Target, an ACT domain-containing protein from Bacteroidota: MSSEGNRIVSAKWTTHKILSFLTRIRIMGIDKIGMFNEISNLISKELSINMRTINIEVHDGIFEGILDLYVHNTKDLNNLIMNLIKIKGIDSVRRIETIEG

Starting antibody Fv: VH: QVQLQQSGAELVRPGTSVKVSCKASGYTFTQGGIEWIKQRPGQGLEWIGVILPSEDLTNYNEKFRVKATLTADKSSSTAYMQLSSLTSDDSAVYFCARKNFDYWGQGTLVTVSA VL: DIVMTQAAPSVPVTPGESVSISCRSSKSLVSSSGVIRVFWFLQRPGQSPQVLIYRVSNRASGVPDRFSGSGSGTAFTLRISRVEAEDVGVYYCMQDLQFPGTFGSGTRLEIK

Predicted structure:
Amino acid sequence: MSSEGNRIVSAKWTTHKILSFLTRIRIMGIDKIGMFNEISNLISKELSINMRTINIEVHDGIFEGILDLYVHNTKDLNNLIMNLIKIKGIDSVRRIETIEG
Amino acid sequence: QVQLQQSGAELVRPGTSVKVSCKASGYTFTQGGIEWIKQRPGQGLEWIGVILPSEDLTNYNEKFRVKATLTADKSSSTAYMQLSSLTSDDSAVYFCARKNFDYWGQGTLVTVSA
Amino acid sequence: DIVMTQAAPSVPVTPGESVSISCRSSKSLVSSSGVIRVFWFLQRPGQSPQVLIYRVSNRASGVPDRFSGSGSGTAFTLRISRVEAEDVGVYYCMQDLQFPGTFGSGTRLEIK
């Protein structure tokens, strides 16, 4: 997966397989003991996805996570979403617009 | 209380299509997903696929990828499964279930008869 | 696909006694995160399946504590202590670790 025209593709020296995209997801659910560990272990250990930033908030027992992740393609992102939603307590996982700082 | 109400039994001819509905109530429909499961008479359960209404994202058992199409209508809190090119092997009870299988619809009997 | 095998198609039990129902997977279900996504369901005659156990050993809401699950790797067990008449039905194991999710063939619990 590579991008042309609007991105500098570093793969001129290497294979296009090193390309990754920064994407942002929002995870919502009911907070419970161990929720962050389950999410973190799934992303990092099970799926080997590199996390750039992690913002976690809990309000009135509601868990909200905003995670910036490096993924290689839409298939990997969809697979991550499908696995995250399986975690008991998680109600939604949505792709949201990436905001440049 | 969470409920999944499925559409009624269908008697259809081979080669046609049928669309089964699953109306959710008692929770926010865009939270989580809807699973679809097939049970042939006297046989076990087969997972068909899942739809996440918030992302309109689907994942299918490859066995059913051509046979089944999953959709959702967020405004009516209803998930749908369309079965195409029906044969007698498609005669079964079809269930919808909420993610993690904690609540199930009552099942929809589909009978494919010449 | 991961095959879930329930070797016993039926298990007779005397009311008040305990029974174990076995399920075996065709490959290890231990994820690198340590989570094992194995479910047990009961389908009573004429009803939809209902979840009894999730993640191997956690009882679903409203399920009596006489139902318990155990296992790891490829071997999983549902134990029912003090079997009651309403426990009659078909018990299915299921894995949801690897797509597609797959069910065992079912074990019918017969009381007499």

Residues are numbered sequentially along each chain, not by an antibody convention. The heavy chain meets target helix residues Asn78, Ile81, Met82 and Ile85, and strand residues Asp91 and Arg94. The light chain meets target helix residues Glu38, Asn41, Lys45 and Glu46, and loop residue Lys88. Both chains reach target Lys86. All structures and outcomes here are computed, and none has been tested by experiment. Each mutant is built on and compared with the reference, the best design so far, which is initially the starting Fv.

Light-chain Arg37Asp, in CDR-L1, is predicted to diminish binding. Arg37 lies against target Lys86 and hydrogen bonds to its backbone, despite their like charges. Aspartate looks the better charge partner, but the mutant cannot be placed reliably on the target. Arginine's reach and hydrogen bond probably outweigh the repulsion.

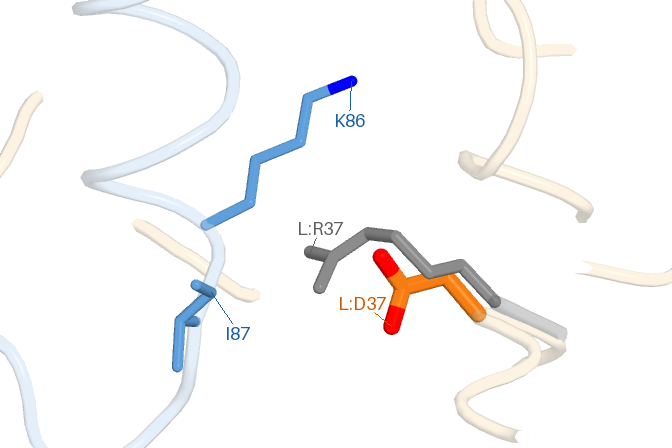
Light-chain Arg37Asp beside target Lys86 and Ile87, with the old side chain in gray, the new one in orange and target residues in blue. Each close-up shows one of several predicted models, with close polar atoms joined by dashes; the text goes by what most predictions agree on, which may be fewer bonds.

With light-chain Ser33Ala, Arg37Leu and Leu97Arg together, predicted binding is greatly reduced. In the reference, Ser33 rests on target Asn41, Arg37 bonds to the target Lys86 backbone, and CDR-L3 Leu97 grazes target Asn83 and Lys86. No dependable binding geometry emerges for the mutant. Losing Arg37 again is a plausible cause, but its effect is not isolated.

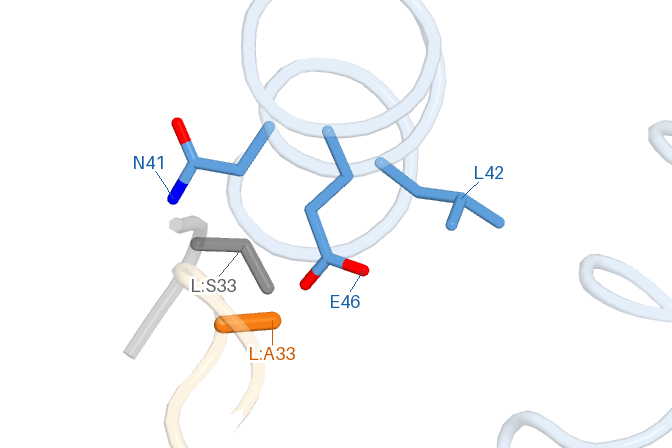
Light-chain Ser33Ala with target Asn41, Leu42 and Glu46.

Light-chain Ser31Thr, in CDR-L1, leaves predicted binding essentially unchanged. Both residues only brush target Glu46, so the added methyl group appears to have little to act on.

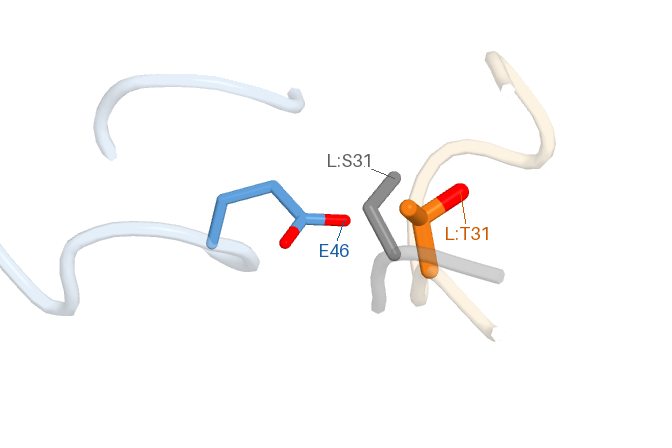
Light-chain Ser31Thr with target Glu46.

The light-chain framework mutation Tyr54Met is predicted to diminish binding sharply. Tyr54 lies against target Lys88, whereas the mutant's position on the target is uncertain. Methionine has neither a flat ring to support the lysine nor a good hydrogen-bonding group for its tip, which may explain the loss.

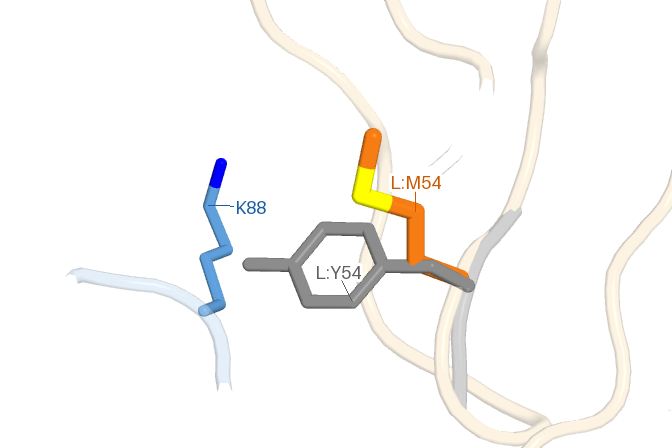
Light-chain Tyr54Met with target Lys88, the mutant overlaid on the earlier design's pose.

Heavy-chain Glu55Val, in CDR-H2, also brings a large fall in predicted binding. Glu55 sits against target Arg94, placing a negative charge near a positive one. Valine is short and uncharged, and the mutant yields no trustworthy model of the complex. The acid probably helps to hold this end of the interface.

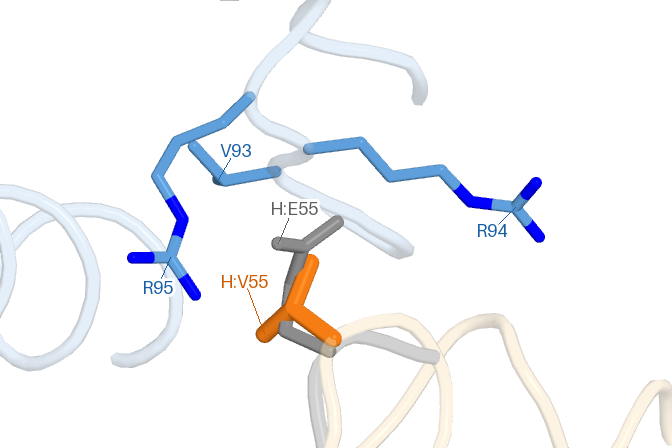
Heavy-chain Glu55Val with target Val93, Arg94 and Arg95, the mutant overlaid on the earlier design's pose.

Heavy-chain Gln31Phe, in CDR-H1, is predicted to boost binding strongly, and the mutant becomes the reference. Both side chains rest on target Asp91, so the contacts alone do not explain the gain. A broad, rigid ring may cover this strand better than flexible glutamine, next to the backbone hydrogen bond between heavy-chain Gly32 and target Asp91.

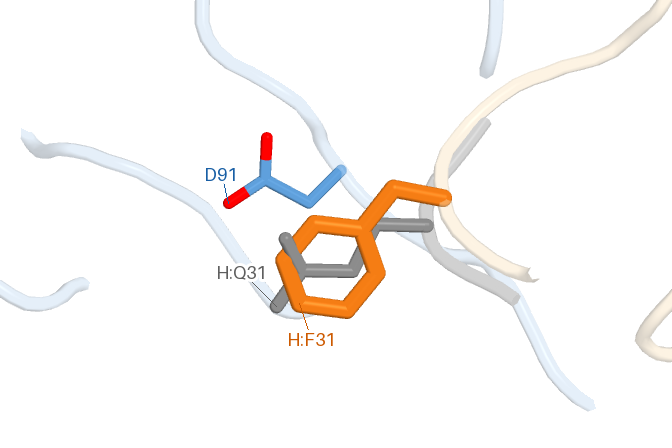
Heavy-chain Gln31Phe with target Asp91.

For heavy-chain Asn100Asp, in CDR-H3, predicted binding is about the same. Asn100 donates a hydrogen bond to the backbone of target Lys86, whereas aspartate lacks the donor and makes only glancing contact. Either the bond is worth little, or a negative charge near the target's lysines compensates.

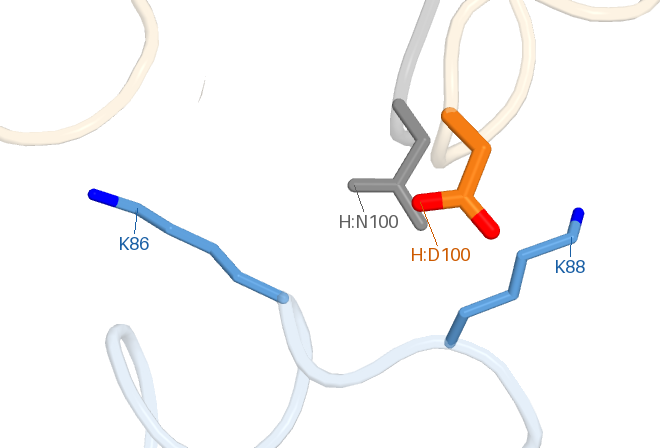
Heavy-chain Asn100Asp with target Lys86 and Lys88.

Combining heavy-chain Thr30Arg and Asn100Asp with light-chain Ser33Gly reduces predicted binding substantially. Thr30 skims target Asp91 and Arg94, but Arg30 finds no lasting partner. Asp100 again loses the backbone bond. In this reference, Ser33 contacts target Asn41 and Glu46 and hydrogen bonds to the latter, while glycine scarcely reaches either. Since Asn100Asp is neutral alone, suspicion falls on the other two mutations, which cannot be separated.

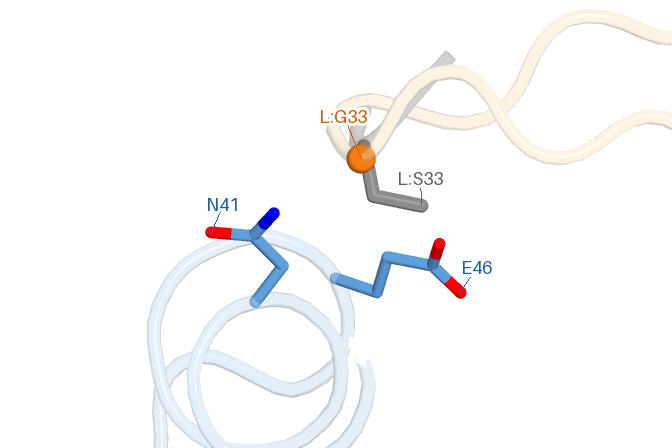
Light-chain Ser33Gly with target Asn41 and Glu46.

Heavy-chain Leu52Met and Asn100Asp, together with light-chain Tyr54His, are predicted to diminish binding. In CDR-H2, Met52 keeps leucine's contacts with target Met82 and Ile85 and adds Ile81. His54 still lies against target Lys88, and Asp100 only grazes target Lys86. Elsewhere, light-chain Ser32 gains a backbone hydrogen bond to target Glu46, light-chain Ser33 loses a bond to that residue, and heavy-chain Asn59 leaves target Met82. No single cause stands out, but wider hydrophobic contact does not guarantee a gain.

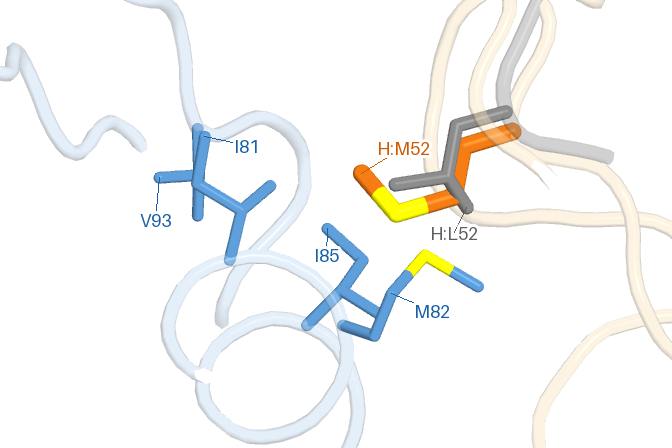
Heavy-chain Leu52Met with target Ile81, Met82, Ile85 and Val93.

Light-chain Leu97Arg alone makes no appreciable difference to predicted binding. Leucine is at the fringe of target Lys86, and arginine at the fringe of target Asn83 and Lys86. Neighbouring light-chain Asp96 loses its packing and salt bridge with that lysine, at no evident cost.

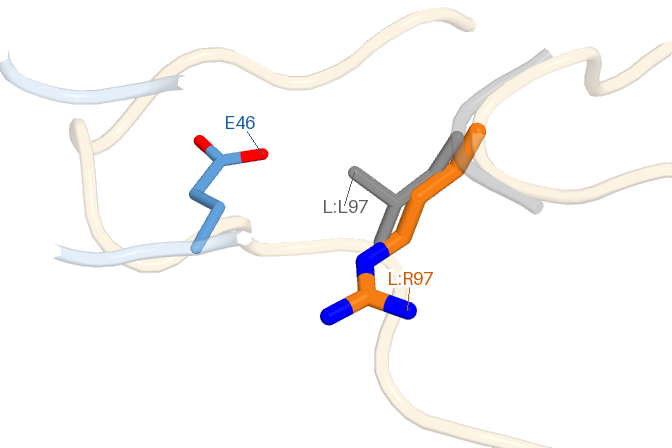
Light-chain Leu97Arg with target Glu46.

With heavy-chain Gly33Thr, in CDR-H1, predicted binding is improved, and this mutant becomes the reference. Glycine makes no consistent contact, whereas threonine sits against target Ile85, probably filling a gap beside the hydrophobic helix face. Heavy-chain Glu55 gains a salt bridge with target Arg94, heavy-chain Lys99 bonds to the target Ile87 backbone, and the light-chain Ser32 backbone bonds to target Glu46. These gains accompany the loss of heavy-chain Asn59's contact with target Met82 and of light-chain Asp96's packing and salt bridge with target Lys86.

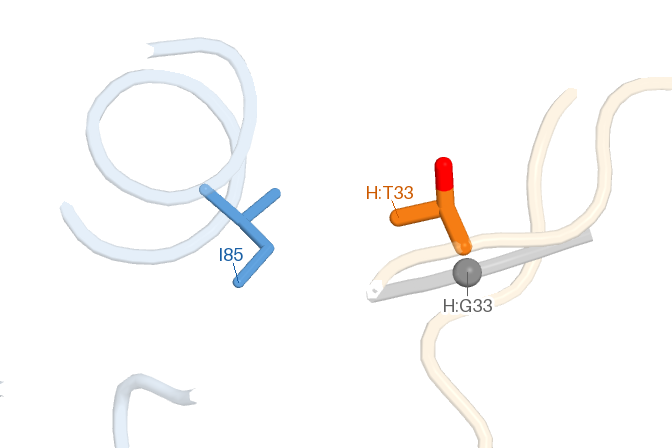
Heavy-chain Gly33Thr with target Ile85.

Light-chain Asp96Asn, in CDR-L3, has little effect on predicted binding. The residue hydrogen bonds to target Lys86 through its backbone, which asparagine does equally well, so its charge appears dispensable in this reference. Light-chain Leu97 gains a backbone bond to the same lysine, while light-chain Arg37 loses its bond there.

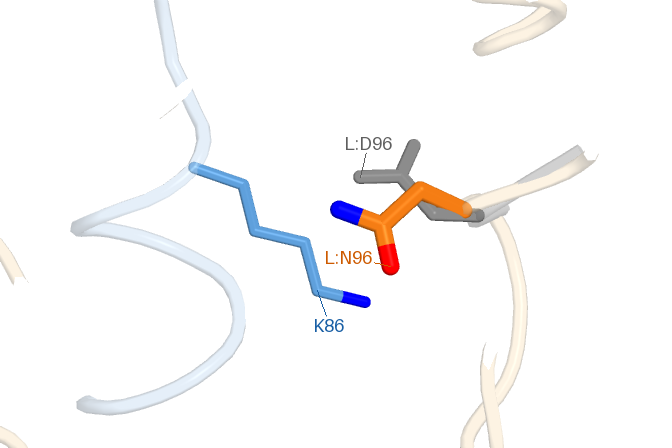
Light-chain Asp96Asn with target Lys86.

Light-chain Leu97Arg, now on the Thr33-containing reference, again leaves predicted binding level. Its faint contacts shift from target Asn83 and Lys86 to Glu46 and Asn83, without forming a salt bridge. Heavy-chain Glu55 loses its bridge to target Arg94 and light-chain Phe99 leaves target Met82, while light-chain Arg55 escapes the like charge of target Lys32. The side chain at 97 seems too peripheral to matter much.

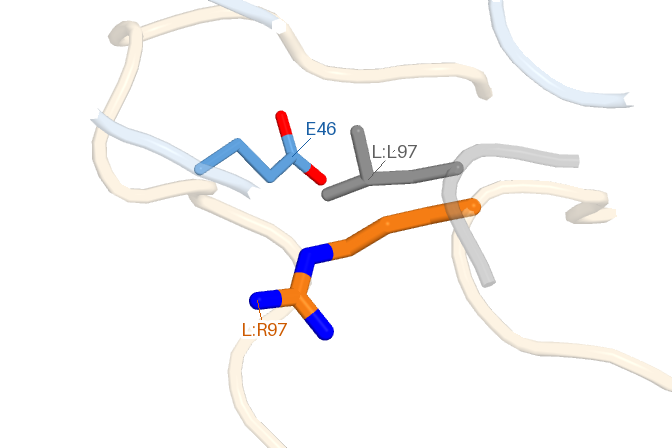
Light-chain Leu97Arg with target Glu46.

Predicted binding is essentially unchanged by light-chain Ser31Gln. In this reference, Ser31 contacts and hydrogen bonds to target Glu46, and glutamine does the same. The salt bridge between heavy-chain Glu55 and target Arg94 drops out without a clear penalty. As with threonine, one neutral polar residue appears to stand in for another at light-chain position 31.

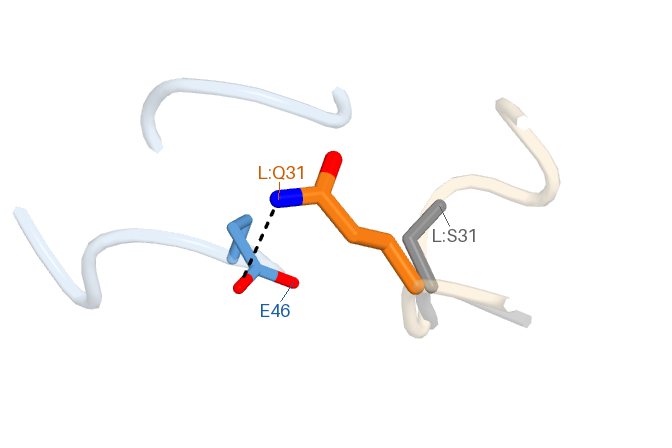
Light-chain Ser31Gln with target Glu46.

Light-chain Tyr54Gln is predicted to leave binding about where it is. Tyrosine's packing against target Lys88 gives way to a hydrogen bond from glutamine. Heavy-chain Lys99 gains contact with target Lys86, and light-chain Ser32 loses its bond to the target Lys45 backbone. A ring is therefore not required. Glutamine's polar tip may supply what methionine lacks, although the two are tested on different references.

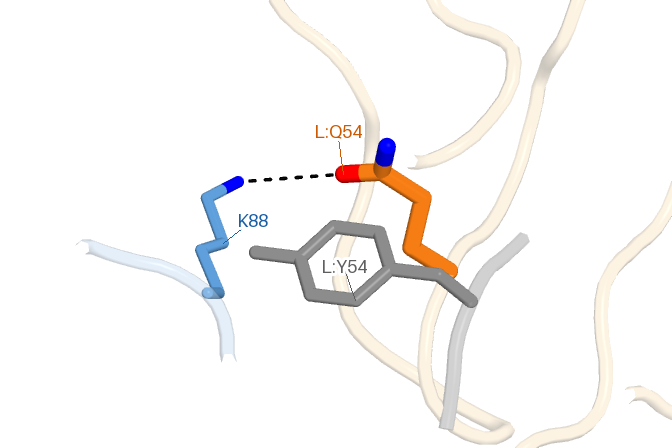
Light-chain Tyr54Gln with target Lys88.

Heavy-chain Asn100Asp with light-chain Ser32Ala and Gly101Phe is predicted to boost binding, and all three mutations pass into the reference. Asn100 is by now only loosely near target Lys86 and Lys88, whereas Asp100 forms a salt bridge with Lys88. In CDR-L1, Ala32 gives up serine's side-chain hydrogen bonds to target Lys45 and Glu46, but keeps the backbone bond to Glu46 and nestles against Asn41, Lys45 and Glu46. In CDR-L3, Phe101 puts a ring against target Lys86, where glycine has no stable contact.

Nearby, the light-chain Leu97 backbone bonds to target Lys86, while light-chain Arg37 stops packing against it. Light-chain Ser33 reaches target Glu38, and heavy-chain Lys99 trades its bond to the target Ile90 backbone for contact with Ile85. Each mutation could contribute, and none can be credited alone.

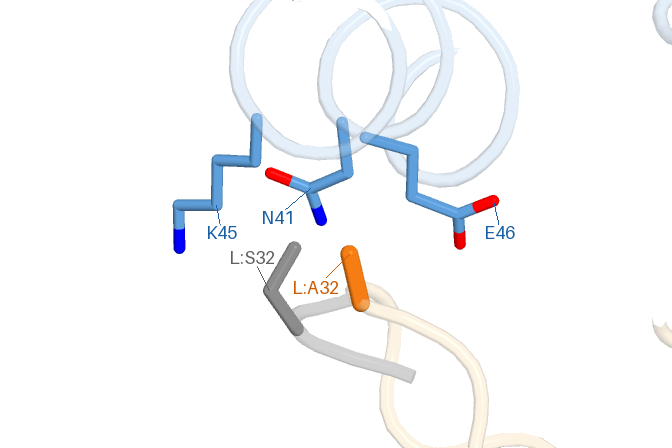
Light-chain Ser32Ala with target Asn41, Lys45 and Glu46.

Light-chain Ala32Asn reduces predicted binding, and the reference is retained. Asparagine restores a hydrogen bond to the target Lys45 backbone but loses contact with Asn41. Light-chain Ser31 gains a bond to target Glu46, but light-chain Ser33 leaves target Glu38, and light-chain Arg37 and Phe99 lose their bond and packing, respectively, at target Lys86. The larger side chain probably shifts the loop, at a cost the new bonds do not repay.

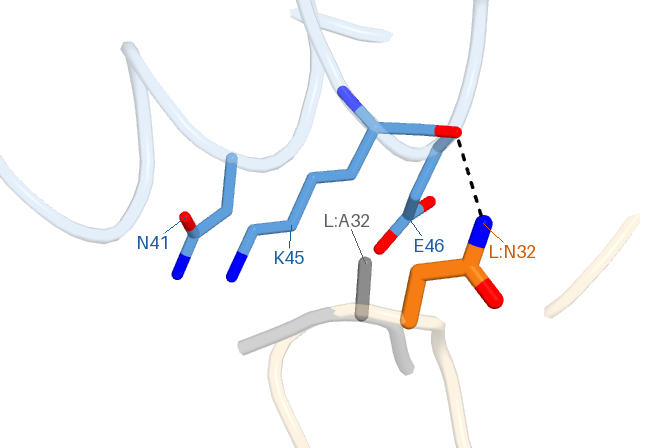
Light-chain Ala32Asn with target Asn41, Lys45 and Glu46.

The best design overall carries heavy-chain Gln31Phe, Gly33Thr and Asn100Asp and light-chain Ser32Ala and Gly101Phe. Its predicted binding is greatly improved over the starting Fv, and its interface is modelled with confidence.

Final Fv: VH: QVQLQQSGAELVRPGTSVKVSCKASGYTFTFGTIEWIKQRPGQGLEWIGVILPSEDLTNYNEKFRVKATLTADKSSSTAYMQLSSLTSDDSAVYFCARKDFDYWGQGTLVTVSA VL: DIVMTQAAPSVPVTPGESVSISCRSSKSLVSASGVIRVFWFLQRPGQSPQVLIYRVSNRASGVPDRFSGSGSGTAFTLRISRVEAEDVGVYYCMQDLQFPFTFGSGTRLEIK

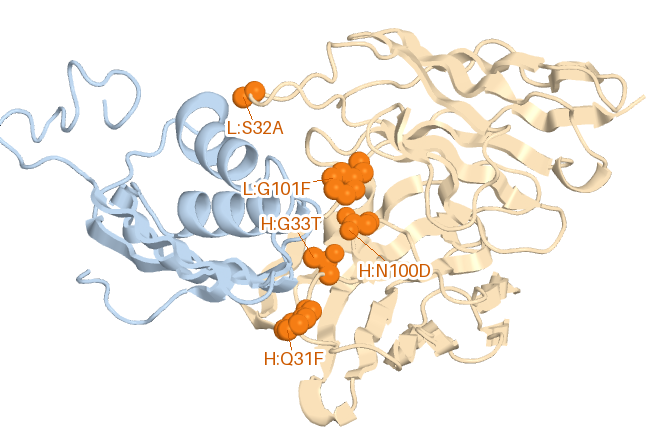
The final complex, with the target in pale blue, the binder in pale orange and side chains that differ from the start as orange spheres.

On the heavy-chain side, the predictions favor an aromatic residue at 31 against target Asp91, threonine at 33 against target Ile85, and glutamate at 55 facing target Arg94. Heavy-chain Val50, Leu52 and Leu57 cover the hydrophobic patch of target Ile81, Met82 and Ile85, and heavy-chain Lys99 bonds to the target backbone, although none of these four is varied alone.

Around target Lys86, the predictions favor keeping light-chain Arg37 for its bond to the backbone. The best design also flanks this lysine with light-chain Phe99 and Phe101 and pairs target Lys88 with heavy-chain Asp100, though Phe101 and Asp100 are favored only as part of a combination. Light-chain position 54 serves target Lys88 with either tyrosine or glutamine. Against target Asn41, Lys45 and Glu46, light-chain position 32 suits a small residue, and the best design retains serine at 33. Light-chain positions 31, 96 and 97 tolerate the single substitutions tried, without gain.

The predictions argue against valine at heavy-chain 55, methionine at light-chain 54 and asparagine at light-chain 32. They also argue against replacing light-chain Arg37 with an acid merely to match the charge of a nearby lysine.